User: How does a small protein grip a surface where exposed hydrophobic residues lie among positively charged arginines and lysines? The target is the protein component of ribonuclease P from Burkholderiales.

Target: MARTTVPGPSLKAAEFQKALGTRPVARTAHFVLHHLPHAGATAAEPPELSTAPDPLDAVAVDESSIPLELPHWRLGLVLPKKLARRSVTRSLLRHQARAAVARHASQVANTAWTPRHPLDAWVLRLRAPFDRQQFPSAASEALNRVVRLELDTLWTALCAKSRP

Starting minibinder: GYEEAIEKNSKLLEKAIEKLPPEAREKYLKELEEIKKIGGEEAFDKLRGFAVKYMFSKDFLKDDPDLFLMIMEVFDSLDDEEEANN

Folding the sequences together gives this model.
Amino acid sequence: MARTTVPGPSLKAAEFQKALGTRPVARTAHFVLHHLPHAGATAAEPPELSTAPDPLDAVAVDESSIPLELPHWRLGLVLPKKLARRSVTRSLLRHQARAAVARHASQVANTAWTPRHPLDAWVLRLRAPFDRQQFPSAASEALNRVVRLELDTLWTALCAKSRP
Amino acid sequence: GYEEAIEKNSKLLEKAIEKLPPEAREKYLKELEEIKKIGGEEAFDKLRGFAVKYMFSKDFLKDDPDLFLMIMEVFDSLDDEEEANN
Repeated sequence: MARTTVPGPSLKAAEFQKALGTRPVARTAHFVLHHLPHAGATAAEPPELSTAPDPLDAVAVDESSIPLELPHWRLGLVLPKKLARRSVTRSLLRHQARAAVARHASQVANTAWTPRHPLDAWVLRLRAPFDRQQFPSAASEALNRVVRLELDTLWTALCAKSRP
Repeated sequence: GYEEAIEKNSKLLEKAIEKLPPEAREKYLKELEEIKKIGGEEAFDKLRGFAVKYMFSKDFLKDDPDLFLMIMEVFDSLDDEEEANN
């Protein structure tokens, strides 16, 4: 039975830059996926997470009853406005990106890509616009279906790879 | 192969560097020319590190969306060439 993962803190700008500078772990026509391992104690700079975590969203806090092994996932999205000009399209892409992580989380956890640290992160970047002639609406079921299929391909291809 | 990719990506990087203040331009253009002199696979491998160094530098105009996309275009081009040379 697959373990449930919880969302971790949002990524900081430096984390996005670090991830974007690495070689992608998977690419499709419209997306590039990066893995950002947390540096850990040997090379860690102080973590500069996004502005303080929401205090009402107690993720992993230092309560003695909280499971220390509960895996976390963090997903950063880079959706350049020049590649997705309409905000409804960017919202569709955010929703689909998070849904794809949810669909594939258990498979990822059973591969070499399982998170080694609660602050390990994924960064997904939109690399090309969706053609306006083929997808004239800012959001549509046709666009949802294509994005969903492409993201499923991306995560399936990742899970078939050995970790570097 | 590598020499064409080096020429293409060097031109993209030169365009990105030209968006900087003049003092900062000279530093990065000099580094880029040193990489080009190496040639071959070694120069190609160094282009990614150069682009990363530039992107992490204090000179990077983080609020310029065109500059950001130029750097992303370099990374995509380097990735495409690596796949072609498997």

Model: It has to cover nonpolar surface while accommodating charges that are costly to remove from water. All structures and outcomes here are computed, and none comes from a measurement.

User: What does Met55→Leu + Phe60→Lys + Leu69→Asn do to the binder?

Model: It scores far below the starting design, which remains the running best. Originally, Met55 rests against target Gln17, Leu69 covers target Pro80, Lys82 and Leu83, and Phe60 sits in a loop without a lasting partner. The variant cannot be placed reliably on the target. Polar asparagine may suit Leu69's patch poorly, but no edit is isolated.

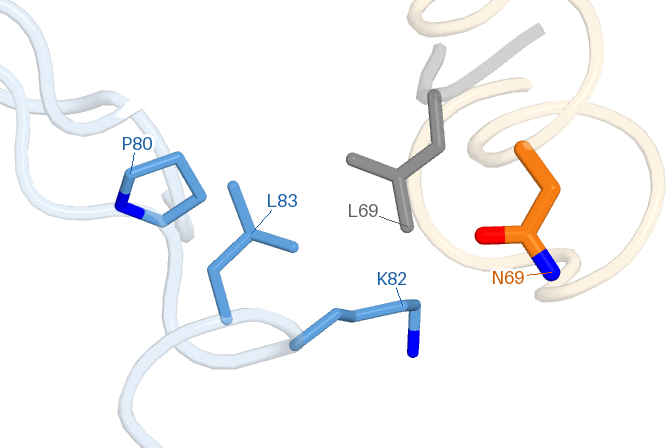
Leu69→Asn beside target Pro80, Lys82 and Leu83, with the old side chain gray, the new one orange and target residues blue. Throughout, dashed lines are the polar contacts of just the one model drawn; the text goes by what most predictions agree on, which may be fewer bonds.

User: And Arg48→His, in helix 3?

Model: Predicted binding is reduced. Arginine lies against target Arg23 despite their like charges. Histidine keeps that contact and adds a hydrogen bond, so the contacts do not explain the loss.

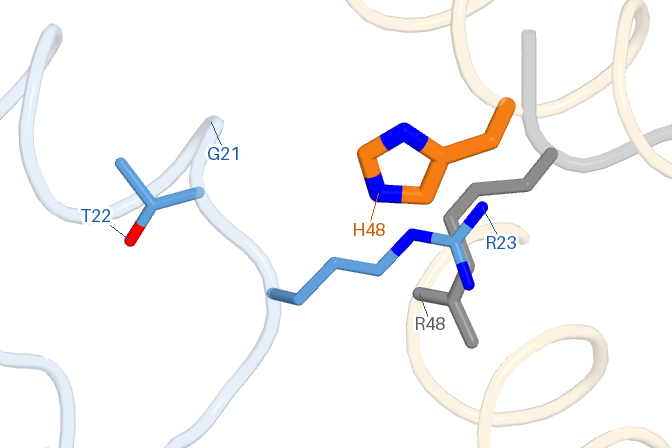
Arg48→His near target Gly21, Thr22 and Arg23.

User: What about Pro65→Glu, in helix 4?

Model: This design is predicted to bind more tightly and becomes the running best. Proline has no persistent partner. With the binder repositioned, glutamate lies along target Pro80, Lys81 and Lys82, hydrogen bonding to the backbone of both lysines. An acid plausibly suits this basic stretch, though removing proline's backbone constraint could also matter.

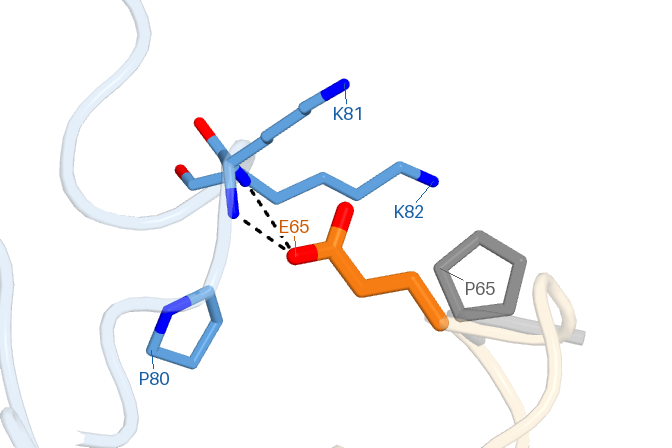
Pro65→Glu with target Pro80, Lys81 and Lys82.

User: How does Pro21→Lys + Phe44→Tyr + Gly49→Glu fare?

Model: The calculation favors it, so these edits join Glu65 in the running best. None of the old residues engages the target consistently. Lys21, in a loop, still does not, while Tyr44 and Glu49 in helix 3 only graze target Arg23 and Gly21, respectively. The binder resettles, however, and its Glu41 and Asp45 form salt bridges to target Arg23. That indirect pairing may explain the gain, which cannot be assigned to one edit.

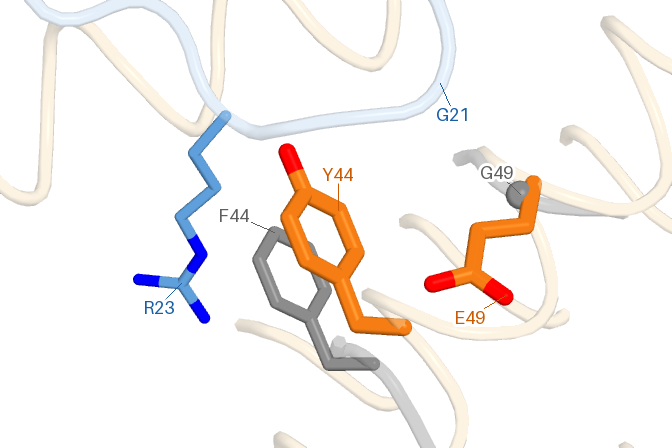
Gly49→Glu and Phe44→Tyr near target Gly21 and Arg23, with the old binder overlaid on the new pose.

User: What happens with Met55→Tyr?

Model: Predicted binding is greatly reduced. In the running best, this helix 3 methionine just brushes target Leu56. Tyrosine hydrogen bonds to target Asp57, but the binder moves, separating its Val52 from target Gly21 and breaking its Asp66 salt bridge to target Lys82. The ring may be too bulky for the previous arrangement.

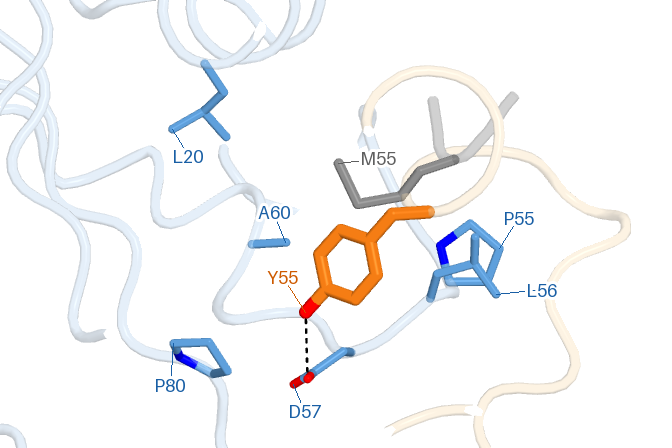
Met55→Tyr among target Leu20, Pro55, Leu56 and Asp57.

User: And Glu83→Tyr?

Model: It is strongly disfavored by the calculation. Glu83, in helix 4, forms salt bridges with target Arg27 and Lys161, whereas tyrosine only skims target Pro24 and Arg27. A neutral ring appears to be a poor substitute for charge here.

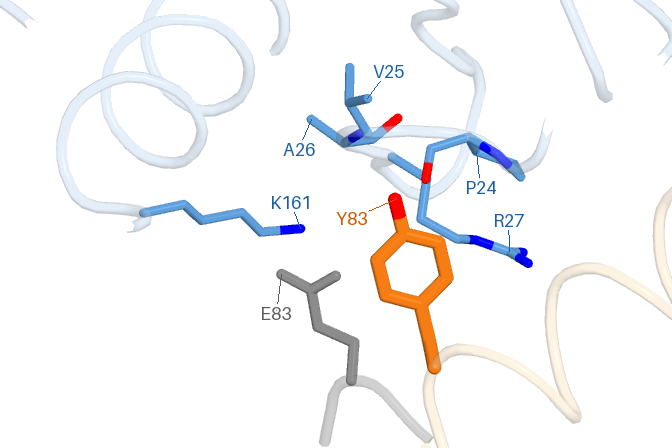
Glu83→Tyr near target Pro24, Arg27 and Lys161.

User: What does a round of Glu65→Asp + Asp79→Glu + Asp80→Glu give?

Model: It scores far below the running best, although every charge is conserved. Asp65 keeps the contact with target Lys82 and adds salt bridges to it and Arg85. Position 79 goes from glancing contacts to pairing with target Arg125 and Arg127. But position 80 loses its bridges to target Arg27 and Arg127, as does binder Asp66 to target Lys82. The placement of helix 4's acids seems to matter beyond their total charge.

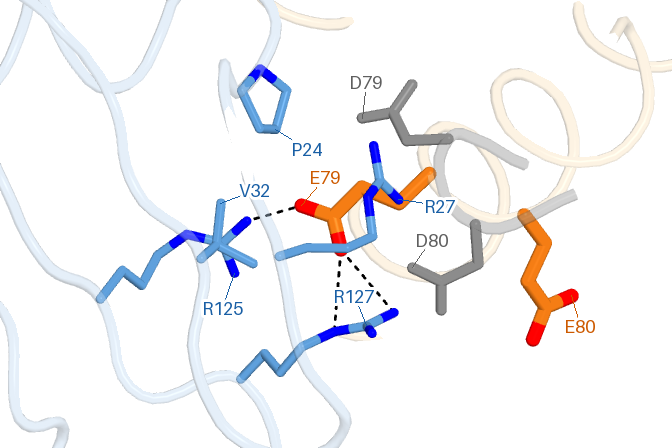
Asp79→Glu and Asp80→Glu with target Arg27, Arg125 and Arg127.

User: How about Glu65→Arg + Leu69→Ala + Asp80→Tyr?

Model: The combination is predicted to be very harmful. Position 65 lets go of target Lys82, alanine no longer reaches target Pro80 and Lys82, and Tyr80 trades salt bridges for a faint touch on target Arg27. Charge repulsion, lost packing and lost ion pairs could all contribute.

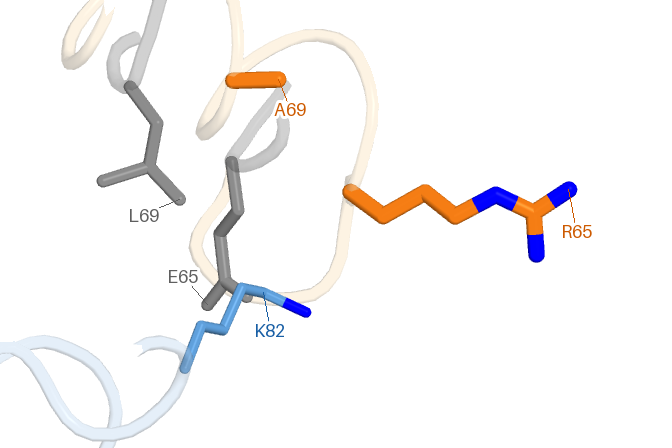
Glu65→Arg and Leu69→Ala near target Lys82, with the old binder overlaid on the new pose.

User: And Val52→Leu + Lys53→Gly + Glu65→Ala?

Model: Predicted binding is essentially unchanged, and the running best stays. In helix 3, Leu52 keeps valine's contacts with target Leu20 and Gly21 but not Gln17, which position 53 grazes before and after. Ala65 gives up target Lys82, while binder Phe68 gains packing against target Leu20 and Val78. Glu65's contact thus seems dispensable in this setting, perhaps because the new packing compensates.

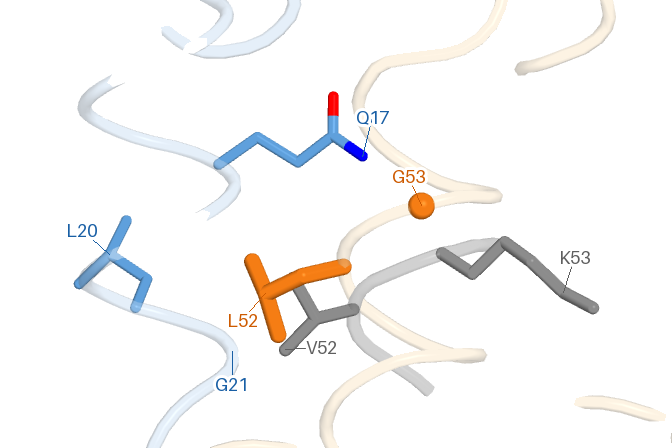
Val52→Leu and Lys53→Gly beside target Gln17, Leu20 and Gly21.

User: What does Phe60→Ala do?

Model: The variant is predicted to bind much more weakly. Neither side chain holds on to the target, yet the binder shifts and its Glu41 and Asp45 lose their bridges to target Arg23. The phenylalanine may support the binder's own loop, though the contacts cannot establish that.

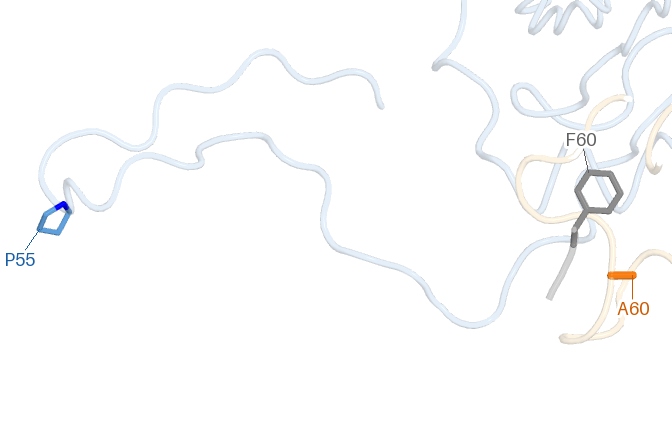
Phe60→Ala near target Pro55.

User: And Asp45→Tyr?

Model: The calculation strongly disfavors it. Aspartate's salt bridge to target Arg23 gives way to a marginal contact, and binder Glu41 loses that arginine too. The two acids, a helical turn apart, may hold it jointly.

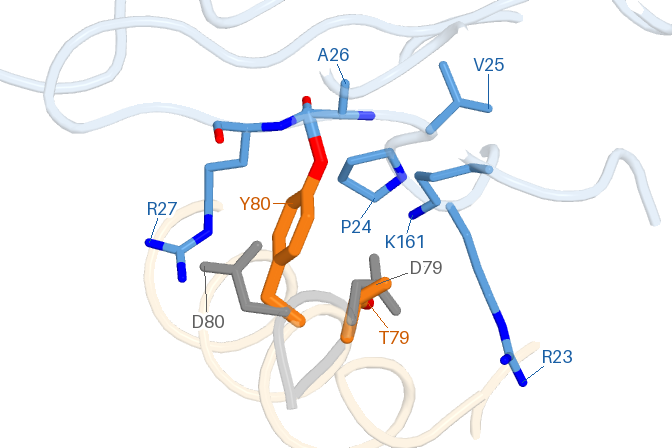
Asp80→Tyr and Asp79→Thr near target Pro24, Ala26 and Arg27, from a separate round, with the old binder overlaid on the new pose.

User: That separate round, Asp66→Ser + Asp79→Thr + Asp80→Tyr, comes just before Asp45→Tyr. How does it fare?

Model: It too scores far below the running best. Ser66 replaces a salt bridge to target Lys82 with a hydrogen bond, and position 79 remains peripheral. Tyr80 lies against target Ala26 and Arg27 and hydrogen bonds to their backbone, but forfeits aspartate's ion pairs. As with Asp45→Tyr, neutral side chains apparently fail to replace the acids.

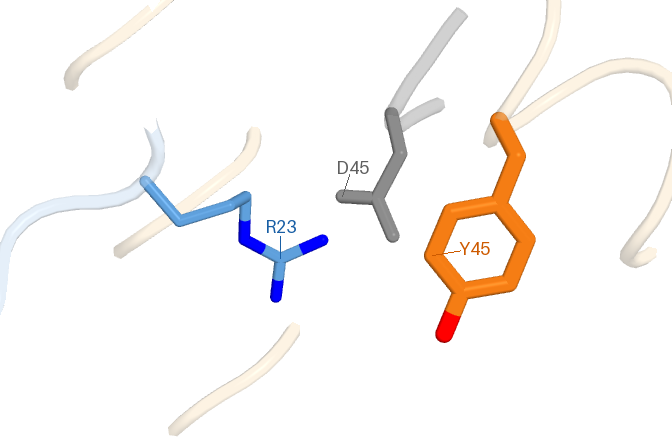
Asp45→Tyr beside target Arg23.

User: What about Asp80→Glu alone?

Model: Predicted binding is sharply reduced. Aspartate bridges target Arg27 and Arg127, while glutamate retains only Arg127. The binder moves, and its Glu83 loses target Lys161. One extra methylene seems enough to misalign this network.

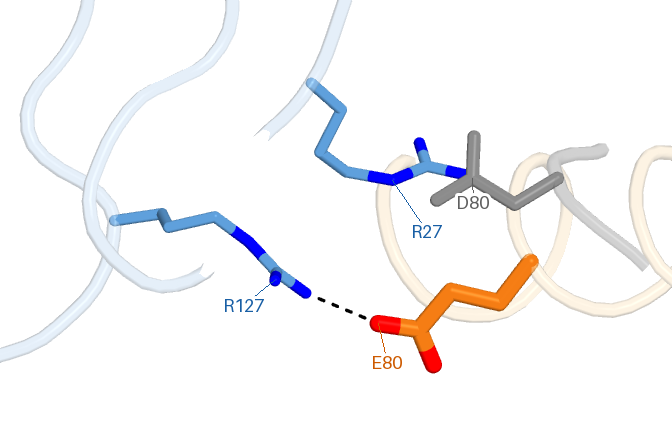
Asp80→Glu with target Arg27 and Arg127, the old binder overlaid on the new pose.

User: And Lys53→Gly alone?

Model: It is predicted to be very harmful. Only a slight contact with target Gln17 disappears locally, but as the binder shifts, its Phe56 loses target Phe16 and its Glu83 loses target Lys161. Glycine may loosen helix 3, although any such cost must depend on context, since it is tolerated alongside Leu52 and Ala65.

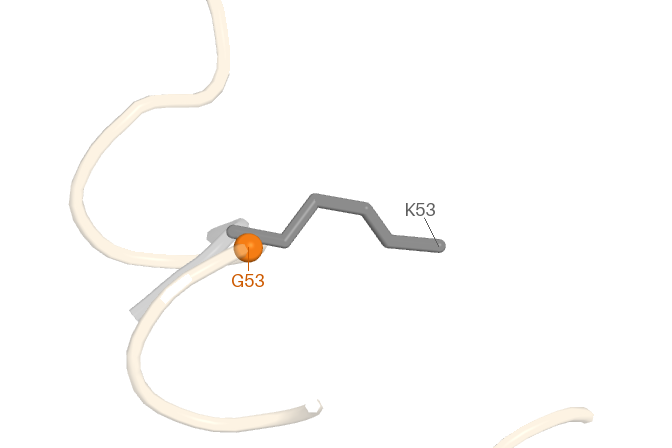
Lys53→Gly, with the old binder overlaid on the new pose and no target residue close enough to draw.

User: How does Asp45→Ile + Phe56→His + Asp66→Leu compare?

Model: It scores below the running best. Ile45 and Leu66 give up salt bridges to target Arg23 and Lys82. In helix 3, Phe56 covers target Phe16, Gln17 and Leu20, whereas histidine meets target Gln17 and Leu56. Lost charge pairing and poorer hydrophobic cover are both plausible causes.

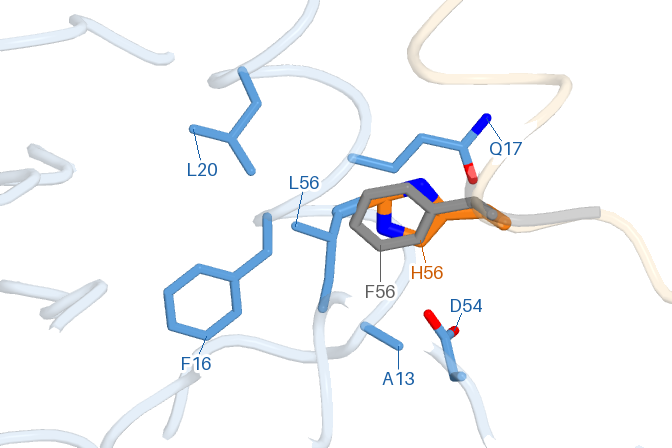
Phe56→His among target Phe16, Gln17, Leu20 and Leu56.

User: Which design comes out best overall?

Model: The one carrying Pro21→Lys + Phe44→Tyr + Gly49→Glu + Pro65→Glu. It scores far above the start, and its interface is modelled with confidence.

Final design: GYEEAIEKNSKLLEKAIEKLKPEAREKYLKELEEIKKIGGEEAYDKLREFAVKYMFSKDFLKDDEDLFLMIMEVFDSLDDEEEANN

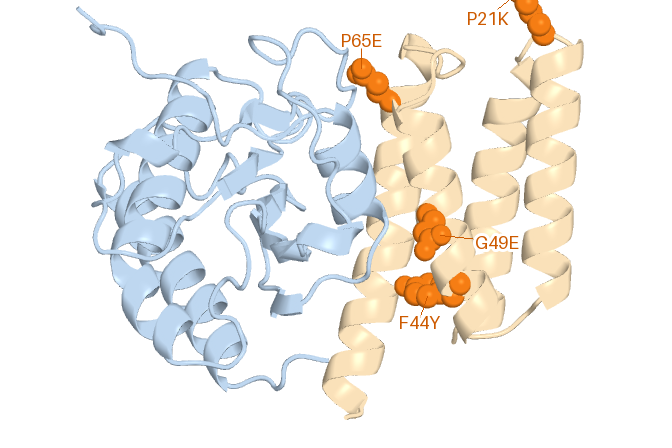
The final complex, with the target pale blue, the binder pale orange and side chains that differ from the start as orange spheres.

User: What does this target want from a binder?

Model: The predictions favor nonpolar packing flanked by precisely placed acids. Binder Val52 and Phe56 cover the target helix from Phe16 to Gly21, binder Leu69 meets target Pro80 and Lys82, and binder Phe68 and Met72 rest on target Leu56 and Arg125. Among the binder's acids, Glu41 and Asp45 pair with target Arg23, and Asp66 with target Lys82, which binder Glu65 also touches. Binder Asp76, Asp80 and Glu83 engage the target's cluster of Arg27, Arg125, Arg127 and Lys161.

The predictions also favor keeping binder Arg48, Met55, Lys53 and Phe60, though their contacts alone would not suggest it. They weigh against lengthening Asp80 and against exchanging salt-bridging acids for neutral side chains, even where new hydrogen bonds appear.